Researcher: The target is the transcription regulator AsnC/Lrp ligand binding domain-containing protein from Rhodobacterales.

Its sequence: MSTCVFIQIRCKPGTTYKVAEEIALREIHSELYSTSGEYDLLMKLYIPGDEDVGKYINDHLLVIENIERSLTTMTFKVF

The starting antibody Fv, numbered sequentially along each chain: VH: QITLKESGPTLVKPTQTLTLTCTFSGFSLSRQFVAVSWIRQPPGKALEWLASIDYDGDKSNNPSLKSRLTVTKDTSKNQVVLTMTNMDPVDTATYYCARAYTLFGDGFLFIVWGQGTLVTVSS VL: DIQMTQSPSSLSTSVGDRVTITCRASQGIGEILAWYQQKPGKAPKLLIYAGDSLYSGVASRFSGSGSGTDFTFTISSLQPEDVATYFCQQRLVLPVTFGQGTKLEIK

Modeller: All structures and binding outcomes here are computer predictions, not measurements.

Researcher: What happens with VH R31Q and F33Q together?

Modeller: Predicted affinity falls sharply. In the parent's CDR-H1, R31 hydrogen-bonds to the backbone of target H29, while F33 rests against target A24, H29 and L32. The variant cannot be placed reliably. Giving up a positive charge and an aromatic ring may loosen this loop's hold, but their separate costs are unknown.

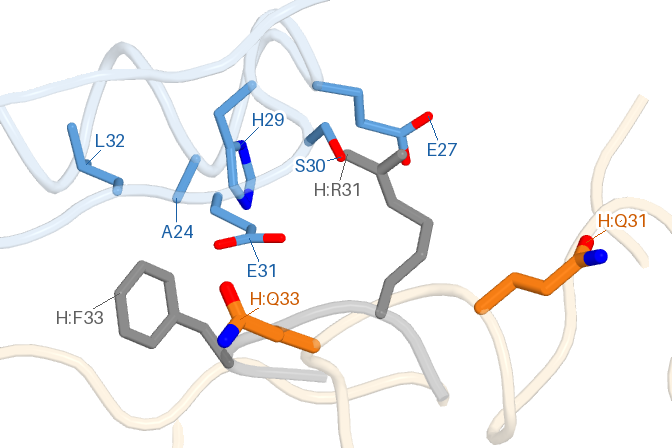
VH R31Q and F33Q overlaid on the parent's pose near target A24, H29 and L32, with old side chains gray, new ones orange and target residues blue. These views use one predicted model apiece and draw its polar contacts as dashes; a bond that most other predictions lack is treated as absent in the text.

Researcher: And VH F33W with VH Y101N?

Modeller: That pair is predicted to bind worse. Y101, in CDR-H3, covers A24 and L25 on the target helix and hydrogen-bonds to target E27 and the A24 backbone. The new pose is uncertain, so I can only infer that asparagine covers too little of that nonpolar patch, or that tryptophan crowds the phenylalanine's site.

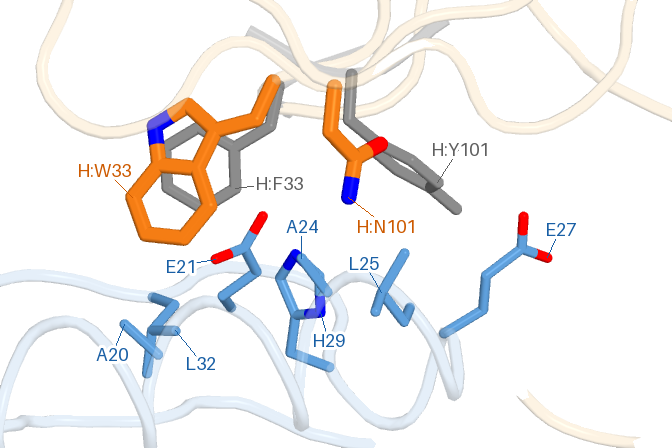
VH F33W and Y101N beside target A24, L25, E27, H29 and L32.

Researcher: What does VL E31W do?

Modeller: Predicted affinity is essentially unchanged. This CDR-L1 glutamate forms a hydrogen bond with target Y17 and a salt bridge with target K18. Tryptophan also hydrogen-bonds to Y17 and lies against both residues, so added packing may offset the lost charge pair.

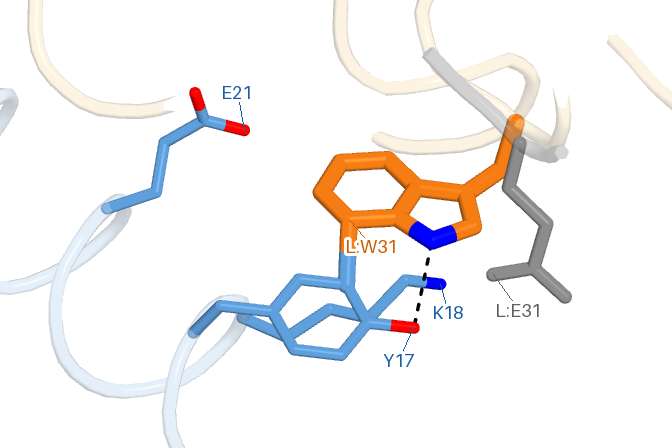
VL E31W with target Y17, K18 and E21.

Researcher: How about VL R91K?

Modeller: It is predicted to diminish binding. The CDR-L3 arginine forms a salt bridge with target E21, which lysine hardly reaches. Positive charge alone seems insufficient; the side chain probably has to meet the glutamate.

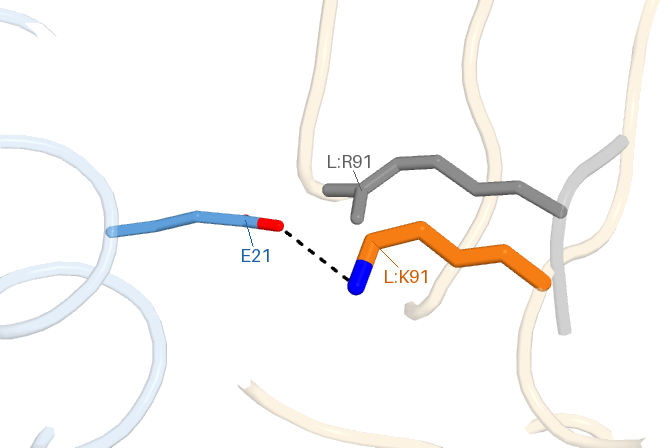
VL R91K next to target E21.

Researcher: What if VL A50K is combined with VL R91Q?

Modeller: The variant is predicted to bind far worse. A50, in CDR-L2, sits at the fringe of target K18 and E21. Lysine could crowd that space or repel K18, and glutamine cannot keep R91's salt bridge to E21. Without a dependable pose, both explanations are tentative.

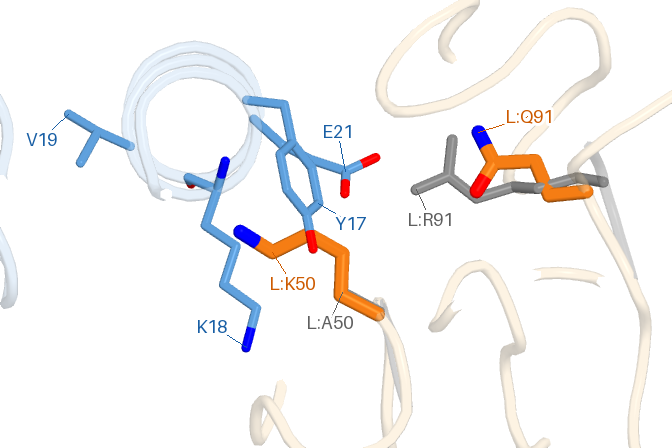
VL A50K and R91Q superimposed on the parent's pose, near target K18 and E21.

Researcher: How does VH R31N fare?

Modeller: Predicted affinity falls, and the binding geometry becomes uncertain. Shorter, neutral asparagine may fail to preserve arginine's hydrogen bond to the target H29 backbone, or its attraction to nearby target E27. As a lone substitution, this does point to R31 mattering in its own right.

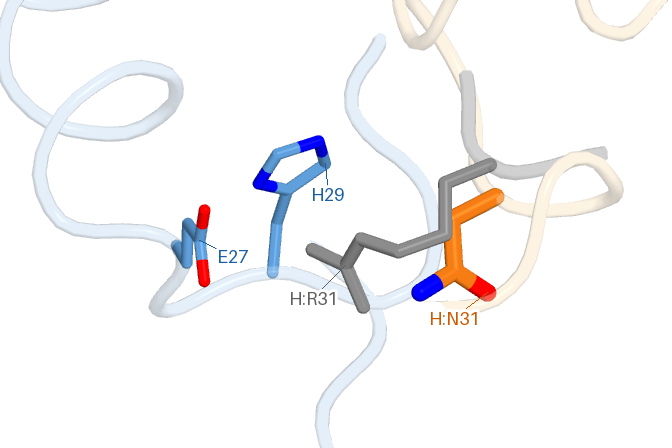
VH R31N near target E27 and H29.

Researcher: What about VH L103H plus VL I32Y?

Modeller: Predicted binding stays about level. VH L103 packs against target A20 and E21, and VL I32 against target Y17, whereas both replacements only graze Y17. VH Y101 gains contact with E21 but loses its hydrogen bonds, and VH F104 leaves Y17. The contacts don't explain why these losses cost so little.

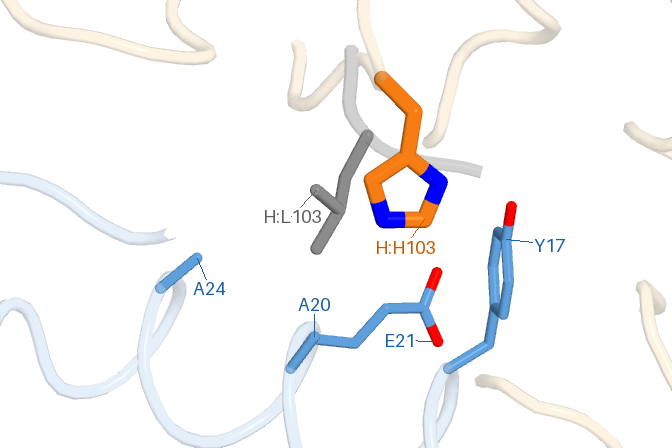
VH L103H among target Y17, A20, E21 and A24.

Researcher: And VH Y101L?

Modeller: It is predicted to boost binding, and this variant becomes the parent. Leucine gives up tyrosine's hydrogen bonds but still covers target A24 and L25 and adds contact with target E21, although VH L109 slips off L25. Polar groups pay a price for shedding water, so a compact hydrocarbon may suit this helix face better. That would also fit the earlier result with asparagine, though that variant carried a second substitution.

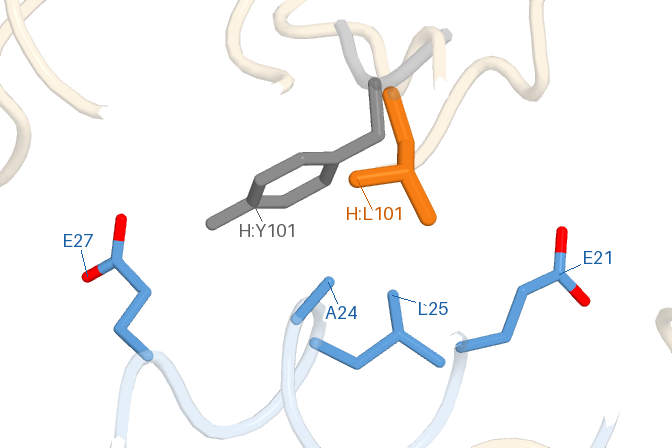
VH Y101L against target E21, A24, L25 and E27.

Researcher: On that parent, what do VH S60Y and VL R91Y do?

Modeller: Predicted affinity rises, and both are carried forward. VL Y91 replaces the salt bridge to target E21 with a hydrogen bond and packing, while framework residue VL Y49 loses its contact with E21. VH position 60, in CDR-H2, has no persistent target contact before or after. Tyrosine meeting both the glutamate's charged tip and its hydrocarbon stem is a plausible cause, but neither substitution is tested alone.

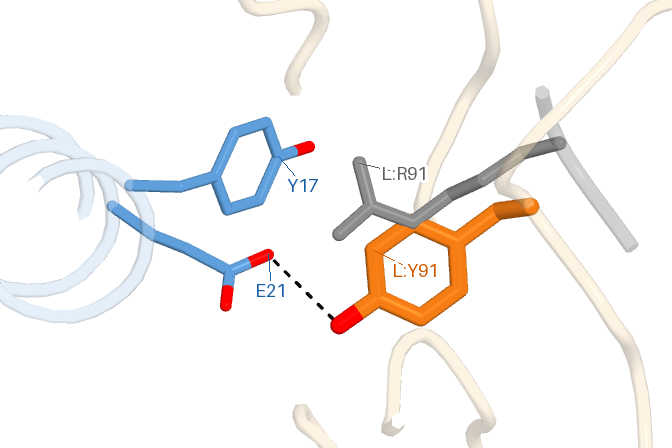
VL R91Y beside target Y17 and E21.

Researcher: What comes of VL A50K with VL Y91K?

Modeller: A large drop in predicted affinity, with no trustworthy pose. The ring that engaged target E21 is gone, and a long cation replaces the small alanine near target K18. Both variants containing A50K fare badly, but both also alter VL position 91, so the blame cannot be divided.

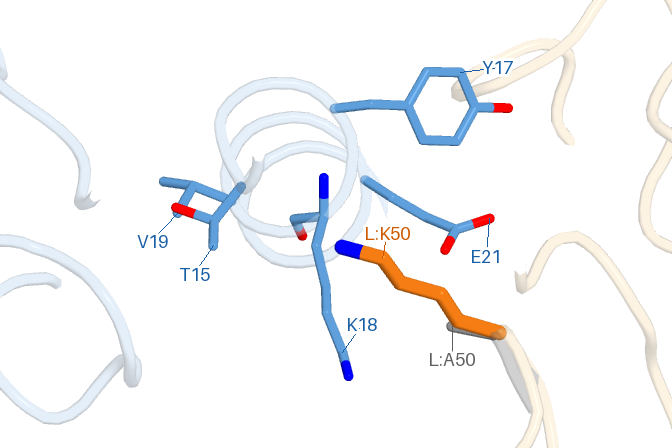
VL A50K laid onto the parent's pose, near target Y17, K18 and E21.

Researcher: And VL L94S?

Modeller: It is predicted to bind about as well as the parent. Neither leucine nor serine at this CDR-L3 position stays in touch with the target, which probably explains the indifference. The parent keeps leucine.

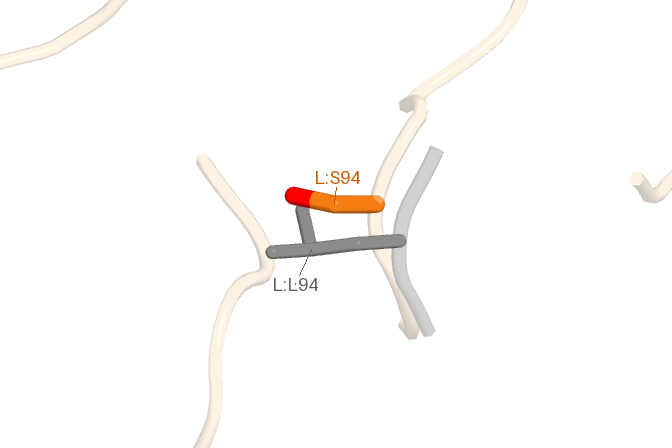
VL L94S, with no target residue close enough to show.

Researcher: How do VH Q32R and F33V fare together?

Modeller: They are predicted to diminish binding severely. VH Q32 lies against target H29 and E31 and hydrogen-bonds to the backbone of target L32, in a strand. The variant's placement is unresolved. Arginine may fit that backbone less well than a neutral amide, and valine may be too small to span target A24, H29 and L32 as phenylalanine does.

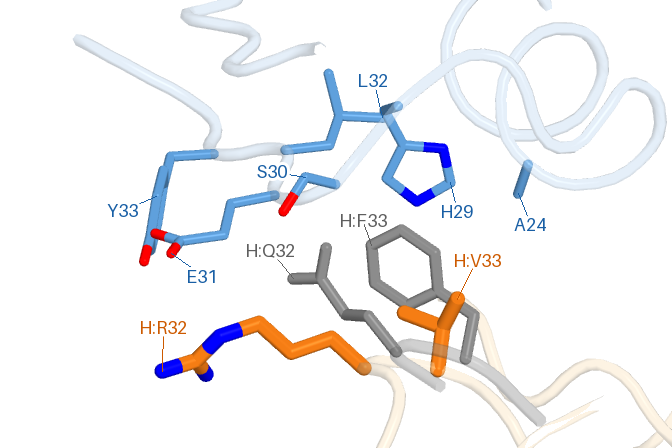
VH Q32R and F33V by target A24, H29, E31 and L32.

Researcher: What is the effect of VH I111A?

Modeller: Predicted affinity falls steeply. This CDR-H3 isoleucine presses against target L25, which alanine only brushes. Elsewhere, VH R31 trades a salt bridge with target E27 for a backbone hydrogen bond, and VH Q32 loses contact with target H29. New packing by VH R99 and VL Y49 does not compensate. Hydrophobic bulk here appears to help seat the wider interface.

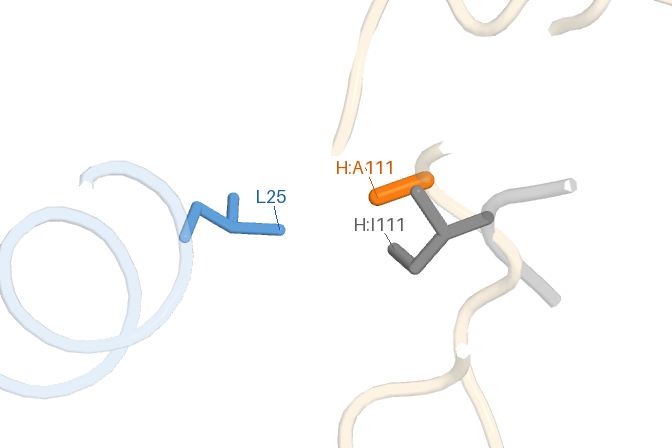
VH I111A next to target L25.

Researcher: What about VH Q32K with the reversion VH Y60S?

Modeller: This variant is predicted to bind much worse, and no reliable pose emerges. Lysine lacks the amide of Q32, which bonds to the target L32 backbone, whereas Y60 has no lasting target contact to lose. That makes Q32K the likelier cause, though an indirect effect of Y60S remains possible.

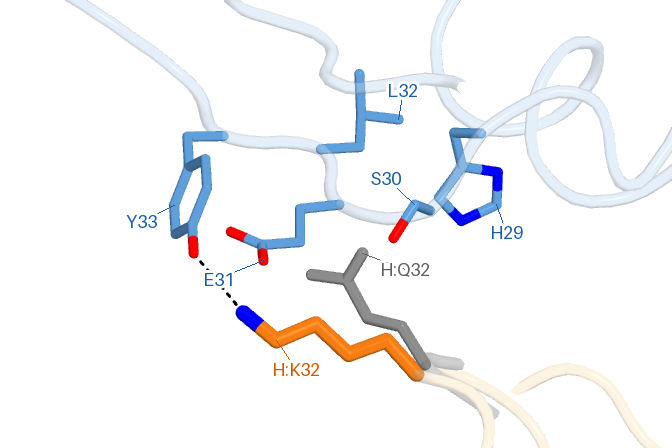
VH Q32K alongside target H29, E31 and L32.

Researcher: And VL G51A?

Modeller: Predicted affinity holds steady. Neither glycine nor alanine at this CDR-L2 position makes sustained contact with the target, and the loop apparently has room for a methyl group. The substitution is not kept.

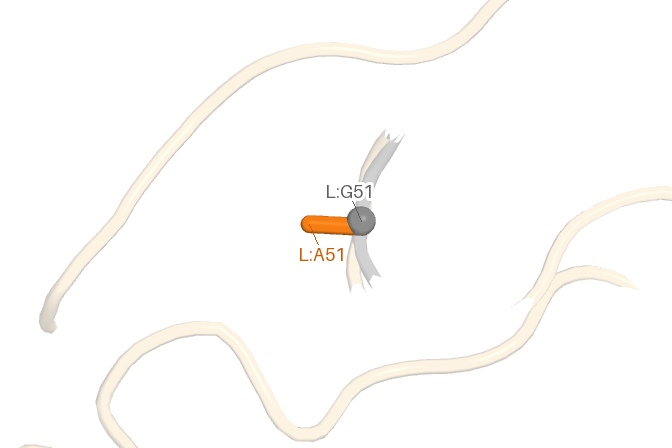
VL G51A, with no target residue within drawing range.

Researcher: What happens with VH L103M and VL E31Q?

Modeller: The pair is predicted to diminish binding. Methionine retains leucine's contacts with target A20 and E21 but not the one leucine makes with target Y17 in this parent. VL position 31 only skims target K18 with either side chain. Less packing or weaker charge attraction could be responsible, despite new contacts from VH R31 and VL Y49.

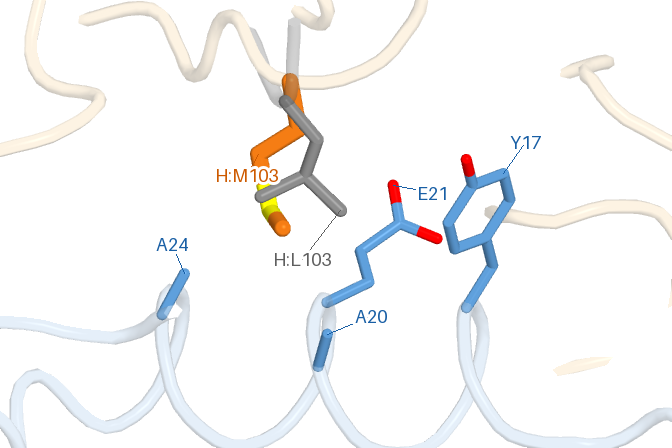
VH L103M among target Y17, A20, E21 and A24.

Researcher: How about VH Q32K with the reversion VL Y91R?

Modeller: Predicted binding is far worse. VH K32 loses glutamine's backbone hydrogen bond and makes only glancing contact with target S30, E31 and Y33, while VH F33 comes off target A24. VL R91 regains its salt bridge to target E21 and also engages target Y17. The disruption thus seems centered on CDR-H1, where lysine forms no salt bridge despite the nearby target E31, but the reversion may contribute.

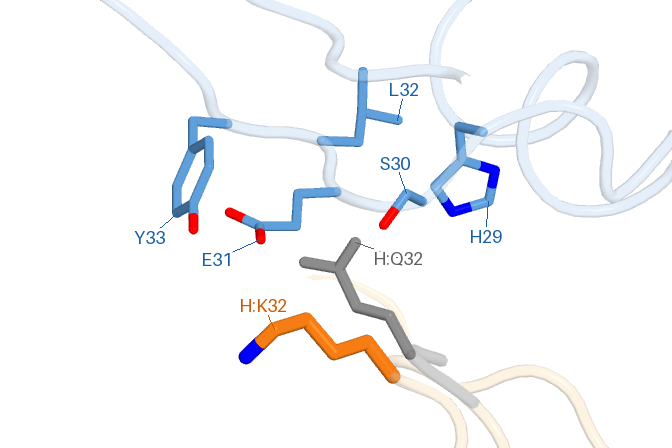
VH Q32K near target S30, E31, L32 and Y33.

Researcher: What do VH D56R and F104G do?

Modeller: Predicted affinity rises, and both are kept. Position 56, in CDR-H2, has no stable target contact either way, and glycine removes F104's packing against target Y17, so the contacts don't explain the gain. Arginine might improve long-range attraction to this acidic surface, or glycine might let CDR-H3 relax, but both ideas are conjecture.

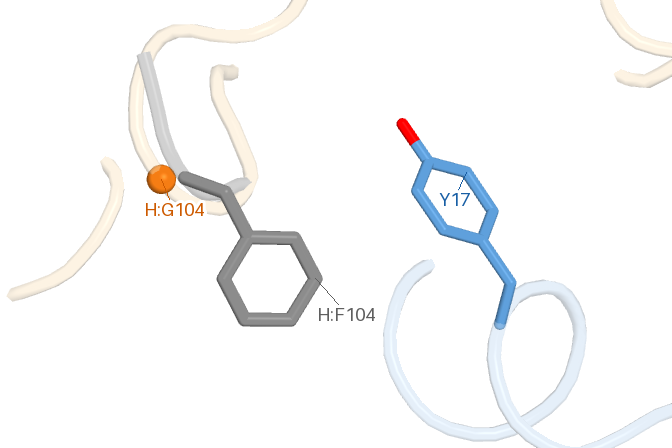
VH F104G beside target Y17.

Researcher: Which design is best overall?

Modeller: That last variant, which carries VH D56R, S60Y, Y101L and F104G with VL R91Y. It is predicted to bind far better than the starting antibody, and its interface is modelled with confidence.

Its sequence: VH: QITLKESGPTLVKPTQTLTLTCTFSGFSLSRQFVAVSWIRQPPGKALEWLASIDYRGDKYNNPSLKSRLTVTKDTSKNQVVLTMTNMDPVDTATYYCARALTLGGDGFLFIVWGQGTLVTVSS VL: DIQMTQSPSSLSTSVGDRVTITCRASQGIGEILAWYQQKPGKAPKLLIYAGDSLYSGVASRFSGSGSGTDFTFTISSLQPEDVATYFCQQYLVLPVTFGQGTKLEIK

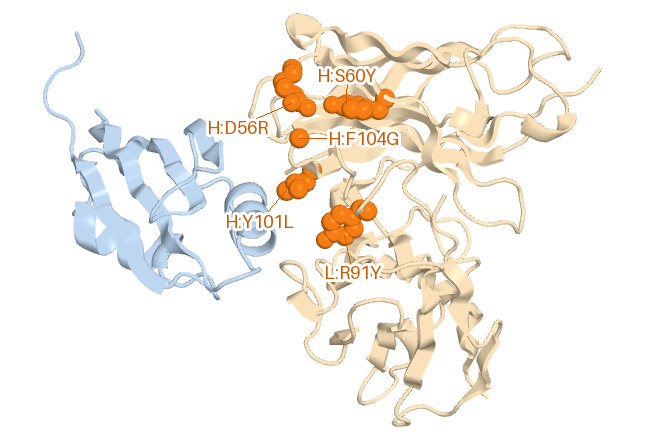
The whole final complex, with the target pale blue, the antibody pale orange and side chains that differ from the start as orange spheres.

Researcher: So what does this target want from a binder?

Modeller: The predictions favor nonpolar cover for its helix: VH L101 on target A24 and L25, VH I111 on L25, and VH L103 on target Y17, A20 and E21. Single substitutions support leucine at VH 101 and isoleucine at VH 111. Along the adjoining loop and strand, they favor arginine at VH 31 for target E27 and the H29 backbone, glutamine at VH 32 for the target L32 backbone, and phenylalanine at VH 33, although the latter two are only changed alongside other residues.

Target E21 appears to want a side chain at VL 91 that reaches it, with tyrosine present in the best design. Salt bridges from VH R99 to target E27, and from VL E31 and D52 to target K18, complete the charge pairing, though tryptophan serves about as well at VL 31.

The predictions argue against shrinking VH R31 or I111 and against lysine at VL 91. Less directly, they also disfavor positive residues at VH 32 or VL 50, and small or polar replacements for VH F33.